# Designing a minibinder against a mixed greasy and charged face of an NTF2 domain-containing protein

The chemical problem here is a surface that asks for two things at once. The target, an NTF2 domain-containing protein from Sordariomycetes, offers strands whose nonpolar side chains want to be covered, but acidic, basic and hydroxyl-bearing residues sit among them. A binder must bury grease without leaving those polar groups badly matched. Everything below, structures and binding effects alike, comes from computer models rather than measurements, so an experiment could disagree, and whether any of these designs really binds is unknown.

Target sequence: MSLPSRETELKVSADAASNFADAYYDALNRRKPSGTLSNFYTTACSKYPSQPDISINGAVLQGGPDEYVALLDTQGPDVRYEVESLDAHVVNADFSLGCPDHLQKGDEKGAKCSVAAQVTGRVYYGKGRDAPVKTFNEVFVLVPNWDTFGKNPPRGARRWLVMSQNFRAL

Starting binder, 85 residues: MEKKFRVDIDGKEEDVSSIDEAIEKVYEYLKENYSEEIAEEVRKRLELRKKFLELDDIRVPKGLPYPAIIIFLPDQLLAIIIIRR

Backbone model:
């Protein structure tokens, strides 16, 4: 039985957060209206039964990622996110929620953990030099997509999924 | 006890009374053990996140045990966490 080394944990959490954040904020900035954002959440993996915990400026979204997409649509077409800082660390190095029995062997590669990713940056509410700007901080808990551990993962499946997030813009 | 914050520098923990005190301890550690350039860069990231850790209505996403500022320096293999207790 082996858990990942400290060096492996640090590398995995950094890579997980970087890959996730690059794709996630690109998706937000492209304003794709349907289904696409939900692929970033645990709802994309049937092995996670609960809706992800999504909190936006103090409001908990009971309808999960679809409700967040609807909220984003109300903000208008020109809202844009700029990431300035990204940090991550492993929260649970022995993460097993929803893990299939055949994958519950040891984890020397650090693929079976939960990761906290903290993103800070700016959100622009409109085009041009005079657009309102706020600083935002967003914390994600990322968990493995168990469907990507096989030989033939679904095409386009994300390796890391949002189980929870908290977004604040000030 | 009025030590509302805990600073964890590479696993070594210390309780402090304010986020400013936490930032100073991180800065001095990095300046002394690495460089002033690294210390200043990390201080900028900490200052950017300070107001979010001080929110009266702070929320913690499910699966994270505490409100925190996370700093990871990959080249130094160094993790720094400031938590609010």
């Amino acid at each position: 039985m082996s858990l990942p080394s400290r060096e492996t944990e640090l590398k995995v959490s950094a890579d997980a957060a970087s890959n996730f954040a690059d794709a996630y904020y690109d998706a937000l900035n492209r304003r794709k209206p349907s289904g696409t954002l939900s692929n970033f959440y645990t709802t994309a993996c049937s092995k996670y039964p609960s809706q992800p915990d999504i909190s936006i400026n103090g409001a908990v979204l009971q309808g999960g990622p679809d409700e967040y997409v609807a909220l984003l649509d109300t903000q208008g077409p020109d809202v844009r996110y700029e990431v300035e800082s990204l940090d991550a660390h492993v929260v649970n190095a022995d993460f097993s929620l929803g893990c299939p029995d055949h994958l519950q062997k040891g984890d020397e590669k650090g693929a079976k953990c939960s990761v906290a990713a903290q993103v800070t940056g700016r959100v622009y509410y409109g085009k041009g030099r005079d657009a309102p700007v706020k600083t935002f901080n967003e914390v994600f808990v990322l968990v493995p997509n168990w469907d990507t551990f096989g030989k033939n993962p679904p095409r386009g499946a994300r390796r890391w999924l949002v189980m929870s997030q908290n977004f604040r813009a000030l | 006890m009025e030590k509302k914050f805990r600073v964890d520098i590479d696993g070594k923990e210390e309780d402090v009374s304010s986020i400013d005190e936490a930032i100073e301890k991180v800065y001095e550690y990095l300046k002394e053990n690495y460089s002033e350039e690294i210390a200043e860069e990390v201080r900028k990231r900490l200052e950017l996140r300070k107001k979010f850790l001080e929110l009266d209505d702070i929320r913690v996403p499910k699966g994270l045990p505490y409100p925190a500022i996370i700093i990871f320096l990959p080249d130094q293999l160094l993790a720094i966490i400031i938590i609010r207790r």

In the starting model, the binder's helix 2 lies against the target's strands. Its F52 covers T135, F136, N137, R168 and L170, while R45 and R49 pair with the acidic D87. A loop follows, in which D57 pairs with the target's R168 and L64 packs against V91, A116 and V141. The binder's strand 3 places F72 against L10 and A14, and its strand 4 runs alongside. Each round below is compared with the best design so far, which I call the reference.

## Helix 2, the loop and strand 3

Round 1 combined F52P + L55V + A79I, and was predicted to diminish binding strongly, so the reference stayed as it was. F52 had the broad contact described above, L55 in the loop packed on the target's R168 and L170, and A79 in strand 4 made only slight contact with R6 and L10. The model gave no reliable placement for the variant, so its new contacts can't be read. Proline is a poor fit inside a helix and lacks the aromatic ring, which probably hurt, but the three substitutions weren't separated.

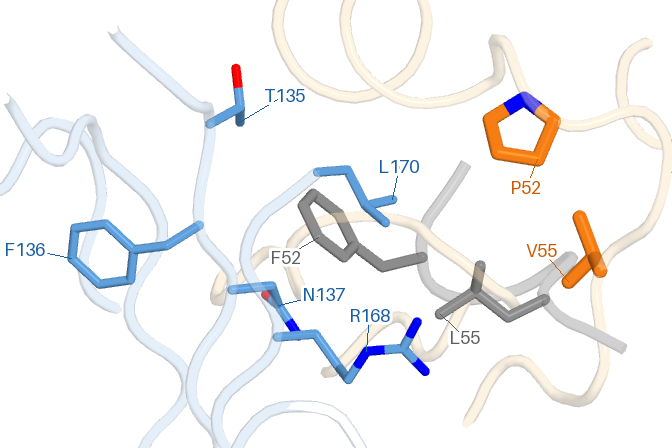
Close-up of F52P and L55V, laid onto the earlier design's pose, with old side chains gray, new ones orange and the target's T135, F136, N137, R168 and L170 blue. Here and below, any dashes link polar atoms that lie close in one sampled model; the discussion ignores those that don't recur across predictions.

Round 2 combined D57T + I69V + F72M, which was predicted to diminish binding; the reference was kept. D57 had a salt bridge with the target's R168, and T57 merely grazed that residue. M72 kept its contact with A14 and its backbone hydrogen bond to D87, but gave up L10 for packing on D87 and A88. I69V changed little, with slight contact to Q118 before and after. Threonine has no charge to offer R168, a likely contributor, though nothing here isolates it.

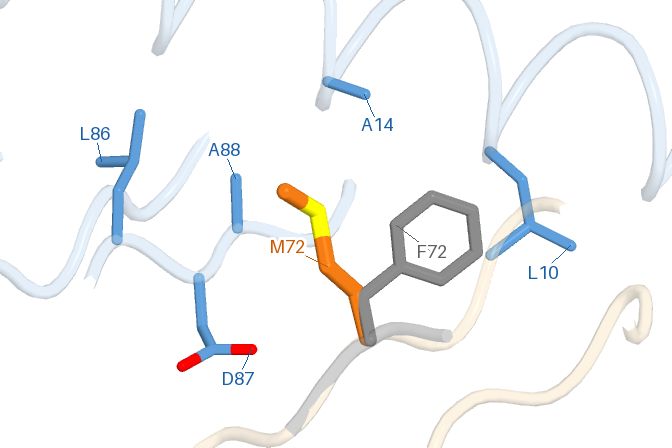
Close-up of F72M, with the target's L10, A14, L86, D87 and A88.

Round 3 combined G63H + L64M + F72L, and predicted binding came out about level, so the reference did not change. In the loop, H63 packed on the target's M163, where G63 had made only slight contacts. M64 kept A116 but exchanged V91 and V141 for V139. In strand 3, L72 held L10, A14 and the backbone hydrogen bond to D87, and added A88. Gains and losses may have offset each other, but the group can't show which substitution did what.

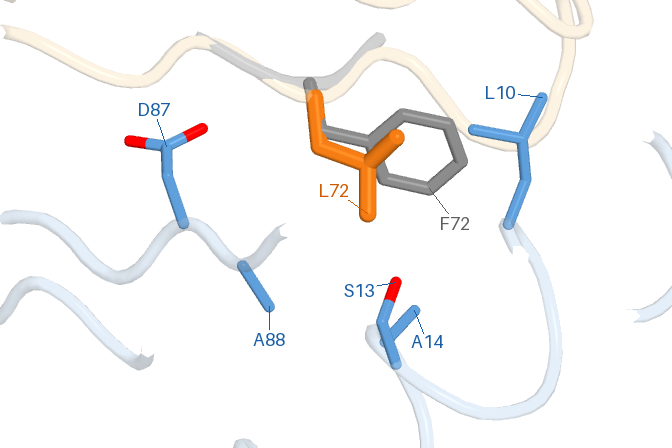
Close-up of F72L, with the target's L10, S13, A14, D87 and A88.

## Helix 2 against the target's strands

Round 4 tested F52Y alone, and it was predicted to diminish binding. The reference kept F52. Tyrosine packed on the target's N137, V139 and R168, losing the phenylalanine's contacts with T135, F136 and L170. Nearby, the binder's K51 no longer packed on T135, and R59 lost its hydrogen bond to S55. The ring was still there, so the added polar hydroxyl is the plausible culprit in a spot that phenylalanine filled with purely nonpolar surface.

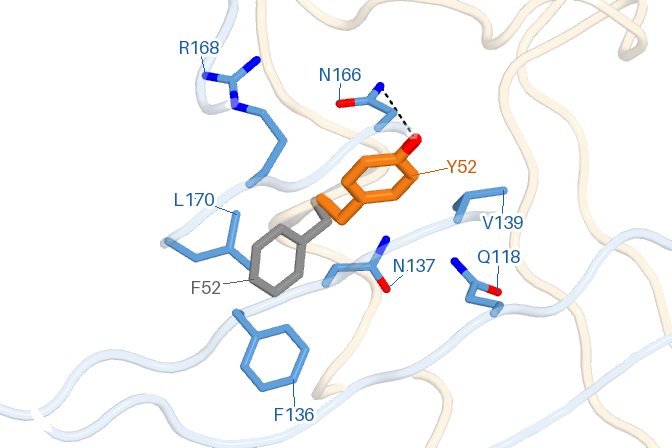
Close-up of F52Y, with the target's Q118, F136, N137, V139, N166, R168 and L170.

Round 5 tested R45Y, and the prediction was a large drop in binding; the reference kept R45. This helix 2 arginine had a salt bridge with the target's D87. With tyrosine the model could not settle on a dependable arrangement, so there are no new contacts to compare. Tyrosine brings no positive charge to D87, but it also brings a bulky ring, and this substitution alone can't say which mattered.

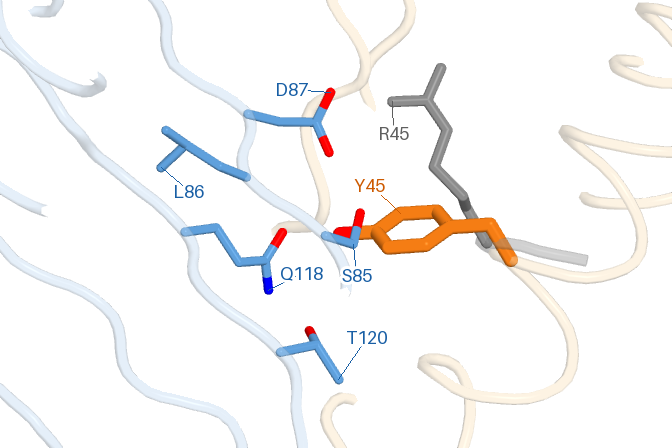
Close-up of R45Y, laid onto the earlier design's pose, with the target's S85, L86, D87, Q118 and T120.

## Strands 3 and 4

Round 6 tested F72L by itself, and it was predicted to boost binding, so L72 was carried into the new reference. Phenylalanine had packed on the target's L10 and A14; leucine kept both, added A88, and preserved the backbone hydrogen bond to D87. Elsewhere, the binder's R49 gained packing on D87 and P61 on V141. A compact aliphatic side chain may simply suit this small nonpolar patch. Round 3 contained the same substitution without a net gain, so its companions there may have cancelled the benefit.

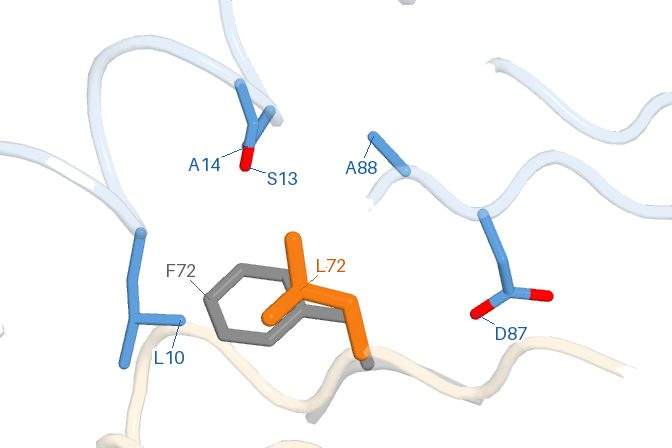
Close-up of F72L, with the target's L10, S13, A14, D87 and A88.

Round 7 combined I19V + A79L + I81L, and the set was predicted to boost binding. All three were carried forward with L72. In strand 4, A79 had only grazed R6 and L10, whereas L79 packed on the target's H89. I81 had packed on H89 and L81 now made just slight contact, so the two positions traded roles. I19, in helix 1, had no steady contact with the target, nor did V19. The loop's L64 gained packing on V91, A116 and V141, while L72 lost A88. The larger nonpolar side chain at 79 may have helped, but the credit belongs to the set.

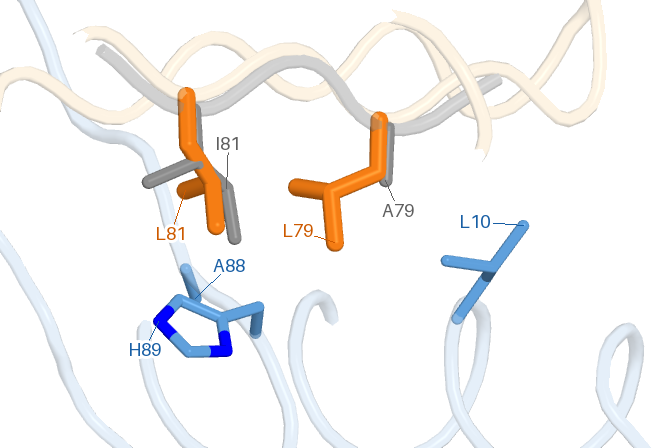
Close-up of A79L and I81L, with the target's L10, A88 and H89.

## Charged positions on helix 2

Round 8 tested R45I, and predicted binding was about unchanged; the reference kept R45. The salt bridge with the target's D87 disappeared, and I45 packed on S85 instead. So the charge at 45 does not look essential in the model. That also suggests the failure of R45Y was not just a matter of lost charge, and that the aromatic ring itself was a poor fit.

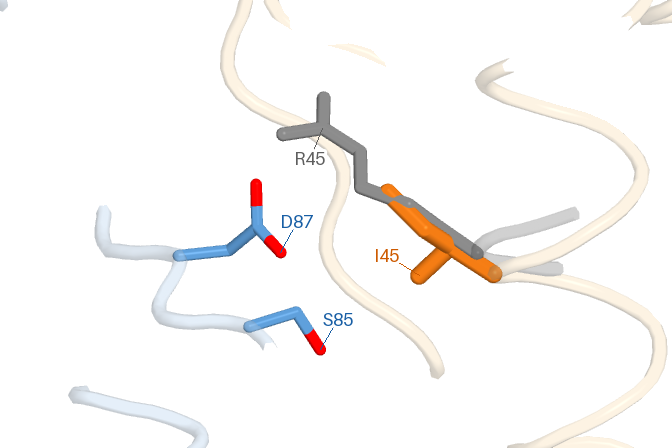
Close-up of R45I, with the target's S85 and D87.

Round 9 tested K51P, which was predicted to leave binding much the same, and K51 was retained. The lysine had packed on the target's T135 and L170; the proline made only slight contact with L170. Proline usually disturbs a helix, so a penalty would have been no surprise. The contacts don't explain why none appeared, beyond hinting that K51's packing contributes little.

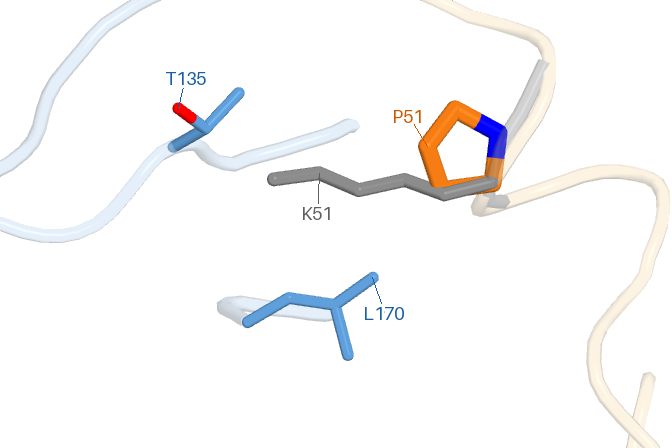
Close-up of K51P, with the target's T135 and L170.

## Strand 3 and the far end of helix 2

Round 10 tested L72F, returning the starting residue to the current reference, and predicted binding hardly moved. The reference kept L72. Both side chains packed on the target's L10 and A14, and both kept the backbone hydrogen bond to D87. With phenylalanine, the binder's R59 gained a salt bridge with D53 while R49 lost its packing on D87. Since both residues are nonpolar and reach the same partners, near equality is reasonable, and the advantage of leucine seen in round 6 seems to depend on the surrounding sequence.

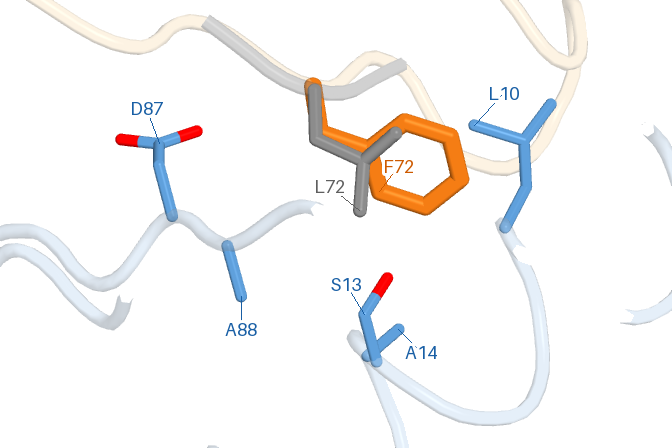
Close-up of L72F, with the target's L10, S13, A14, D87 and A88.

Round 11 combined F52Y + P61N + L77Y, and was predicted to diminish binding strongly, leaving the reference in place. The binder was modelled in a different pose. Y52 packed on the target's P49, S50, L97 and M163, and its side chain hydrogen-bonded to the backbone of S50. The loop's P61 had packed on V139, S164, Q165 and N166; N61 instead met D94, packing on it and hydrogen-bonding to its backbone. In strand 4, L77 had packed on E7 and L10 with a backbone hydrogen bond to R6, whereas Y77 packed on Q118. All three replacements add polarity, which may have weakened the original fit, but their effects can't be separated.

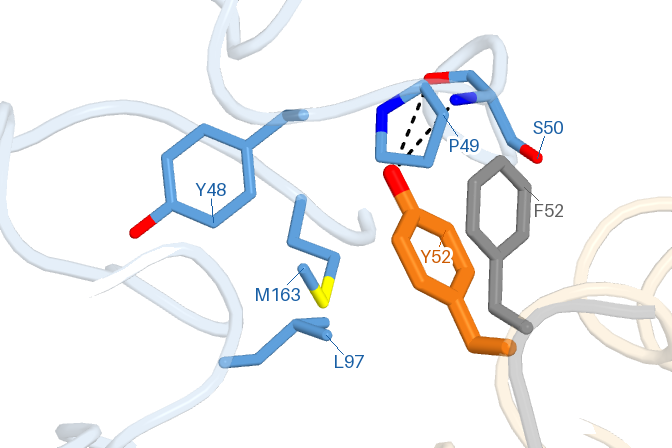
Close-up of F52Y, with the old binder laid onto the new pose and the target's Y48, P49, S50, L97 and M163.

Round 12 combined R45M + L55W + I71N, and the forecast was a large loss of binding; none was kept. In the reference, R45 paired with the target's D87, L55 packed on R168 and L170, and I71 in strand 3 touched D87 only lightly. The variant had no trustworthy modelled placement, so what replaced those contacts is unknown. Round 8 suggests that losing the charge at 45 need not be ruinous, which makes the bulky tryptophan or the polar asparagine plausible suspects, with no way to choose between them.

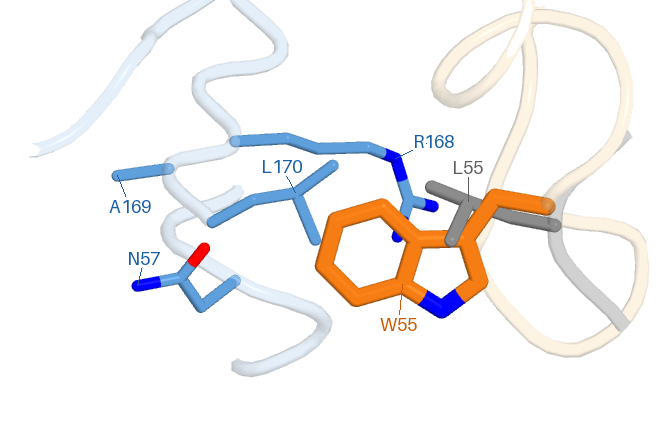
Close-up of L55W, with the target's N57, R168, A169 and L170.

Round 13 tested I71F, and it was predicted to diminish binding, so I71 stayed in the reference. The residue's own contact hardly changed, with both side chains only brushing the target's D87. The differences lay elsewhere: the binder's L48 lost packing on T120, and P61 lost S164 and Q165, though R59 gained a salt bridge with D53. The larger ring may have shifted its surroundings slightly, but the direct contacts don't explain the drop.

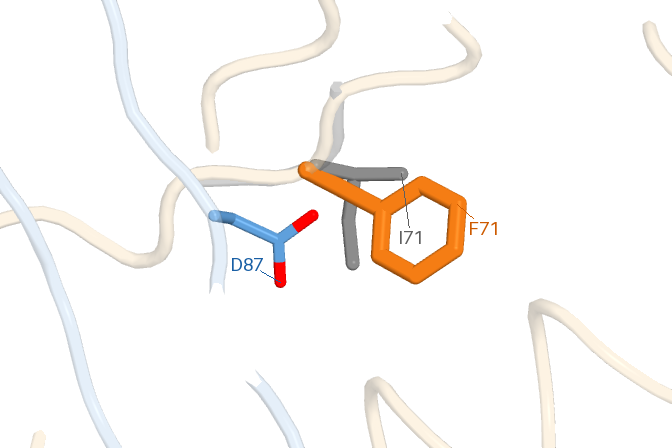
Close-up of I71F, with the target's D87.

## Helix 2 and the neighbouring loop

Round 14 tested L48H, and predicted binding stayed roughly level; the reference retained L48. This helix 2 leucine had packed on the target's T120, while histidine made slight contacts with E84 and T120. R59 also gained a salt bridge with D53. Histidine can live beside polar neighbours such as these, which may be why losing the leucine's packing cost so little.

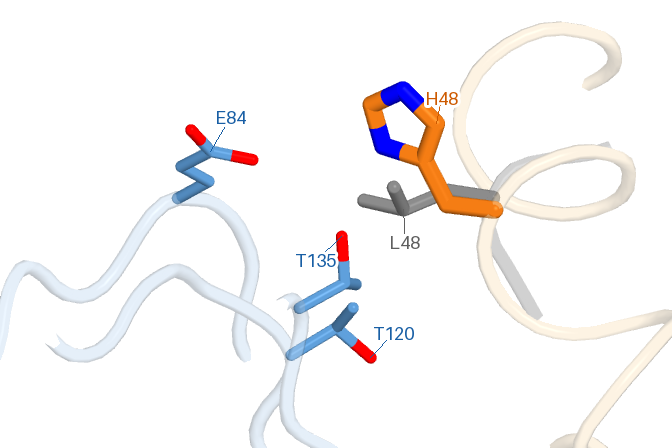
Close-up of L48H, with the target's E84, T120 and T135.

Round 15 tested R49F, which was predicted to diminish binding, and R49 was kept. The arginine was among the busiest residues in the interface: it hydrogen-bonded to the target's S85 and T120 and to the backbone of S85 and Q118, formed a salt bridge with D87, and packed on D87, Q118 and T120. Phenylalanine retained only the packing on Q118 and T120. A large nonpolar ring is probably a poor match for such polar surroundings.

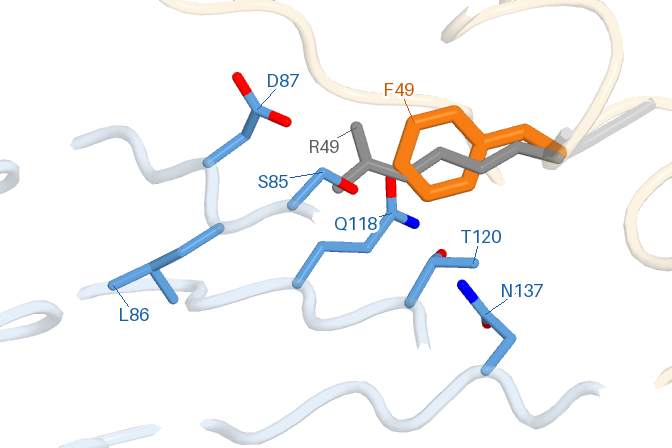
Close-up of R49F, with the target's S85, L86, D87, Q118, T120 and N137.

Round 16 combined K62P + L64W + I70L, and was predicted to diminish binding; the reference did not move. In the loop, P62 kept a backbone hydrogen bond to the target's S164 but lost the one to D53, as might be expected of proline, whose backbone has less hydrogen-bonding capacity. W64 held A116 and V141 and swapped V91 for V139. In strand 3, L70 reproduced every contact of I70. The lost bond may have contributed, but the substitutions were not tested apart.

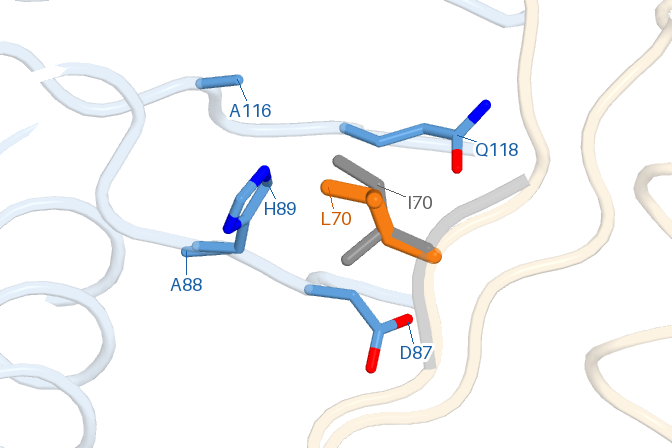
Close-up of I70L, with the target's D87, A88, H89, A116 and Q118.

Round 17 tested R49S, and predicted binding was about the same, so the reference kept R49. Serine lost the salt bridge, the hydrogen bonds and the packing, leaving slight contacts with the target's Q118, T120 and N137. The contact list doesn't explain how so much could go at so little cost. Set beside R49F, it suggests that a small polar residue is tolerated where a large nonpolar ring is not.

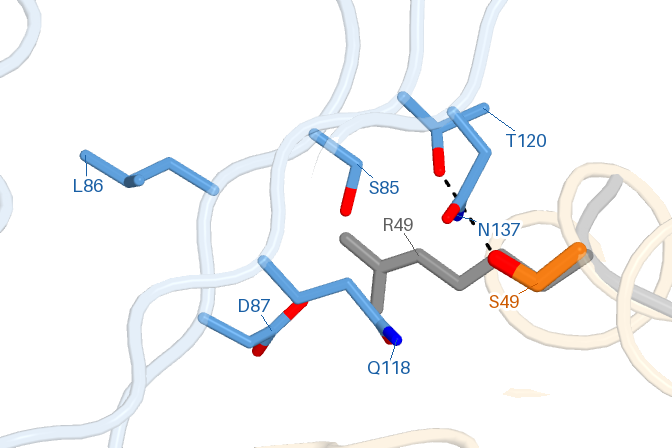
Close-up of R49S, with the target's S85, L86, D87, Q118, T120 and N137.

The best design overall is therefore the one reached in round 7, carrying I19V + F72L + A79L + I81L. Compared with the start, it is predicted to boost binding by a large margin, and its interface is modelled with confidence.

Best binder: MEKKFRVDIDGKEEDVSSVDEAIEKVYEYLKENYSEEIAEEVRKRLELRKKFLELDDIRVPKGLPYPAIIILLPDQLLLILIIRR

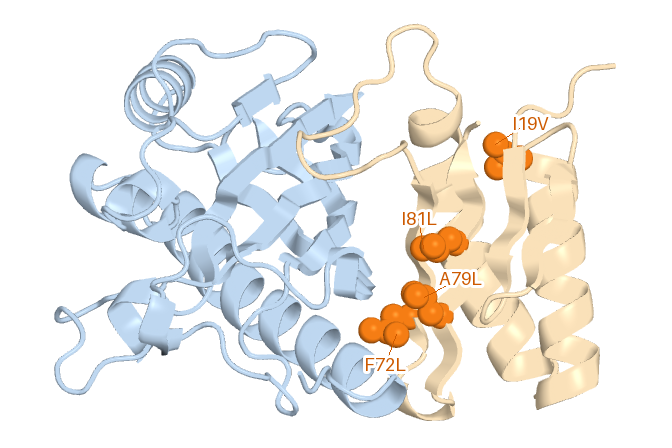
The whole final complex, with the target pale blue, the binder pale orange and the side chains that differ from the start shown as orange spheres.

## What this target wants from a binder

The predictions favor a nonpolar aromatic at position 52, covering the target's T135, F136, N137, R168 and L170. Tyrosine alone was predicted to be worse there, and both combinations that replaced F52 fell sharply.

Position 72 wants a nonpolar side chain against L10 and A14. Leucine improved on phenylalanine in the starting background, but the two were nearly equal later. In strand 4, leucines at 79 and 81 are favored as part of a set with V19, with L79 meeting H89; their separate values are unknown.

Near S85, D87, Q118 and T120, polarity matters more than any single salt bridge. Arginine serves at 45 and 49, yet isoleucine at 45 and serine at 49 were predicted to do about as well. What to avoid is a large aromatic: tyrosine at 45 and phenylalanine at 49 were both unfavorable. Positions 48 and 51 look forgiving, having accepted histidine and proline respectively. Position 71 is less so, since phenylalanine there was unfavorable despite little direct contact.

The loop calls for more caution, because its residues were only ever changed in groups. Keeping an acid at 57 for R168, nonpolar residues at 55, 61 and 64, and a residue at 62 whose backbone can bond to both D53 and S164 is consistent with the predictions, but none of these has been shown to matter alone.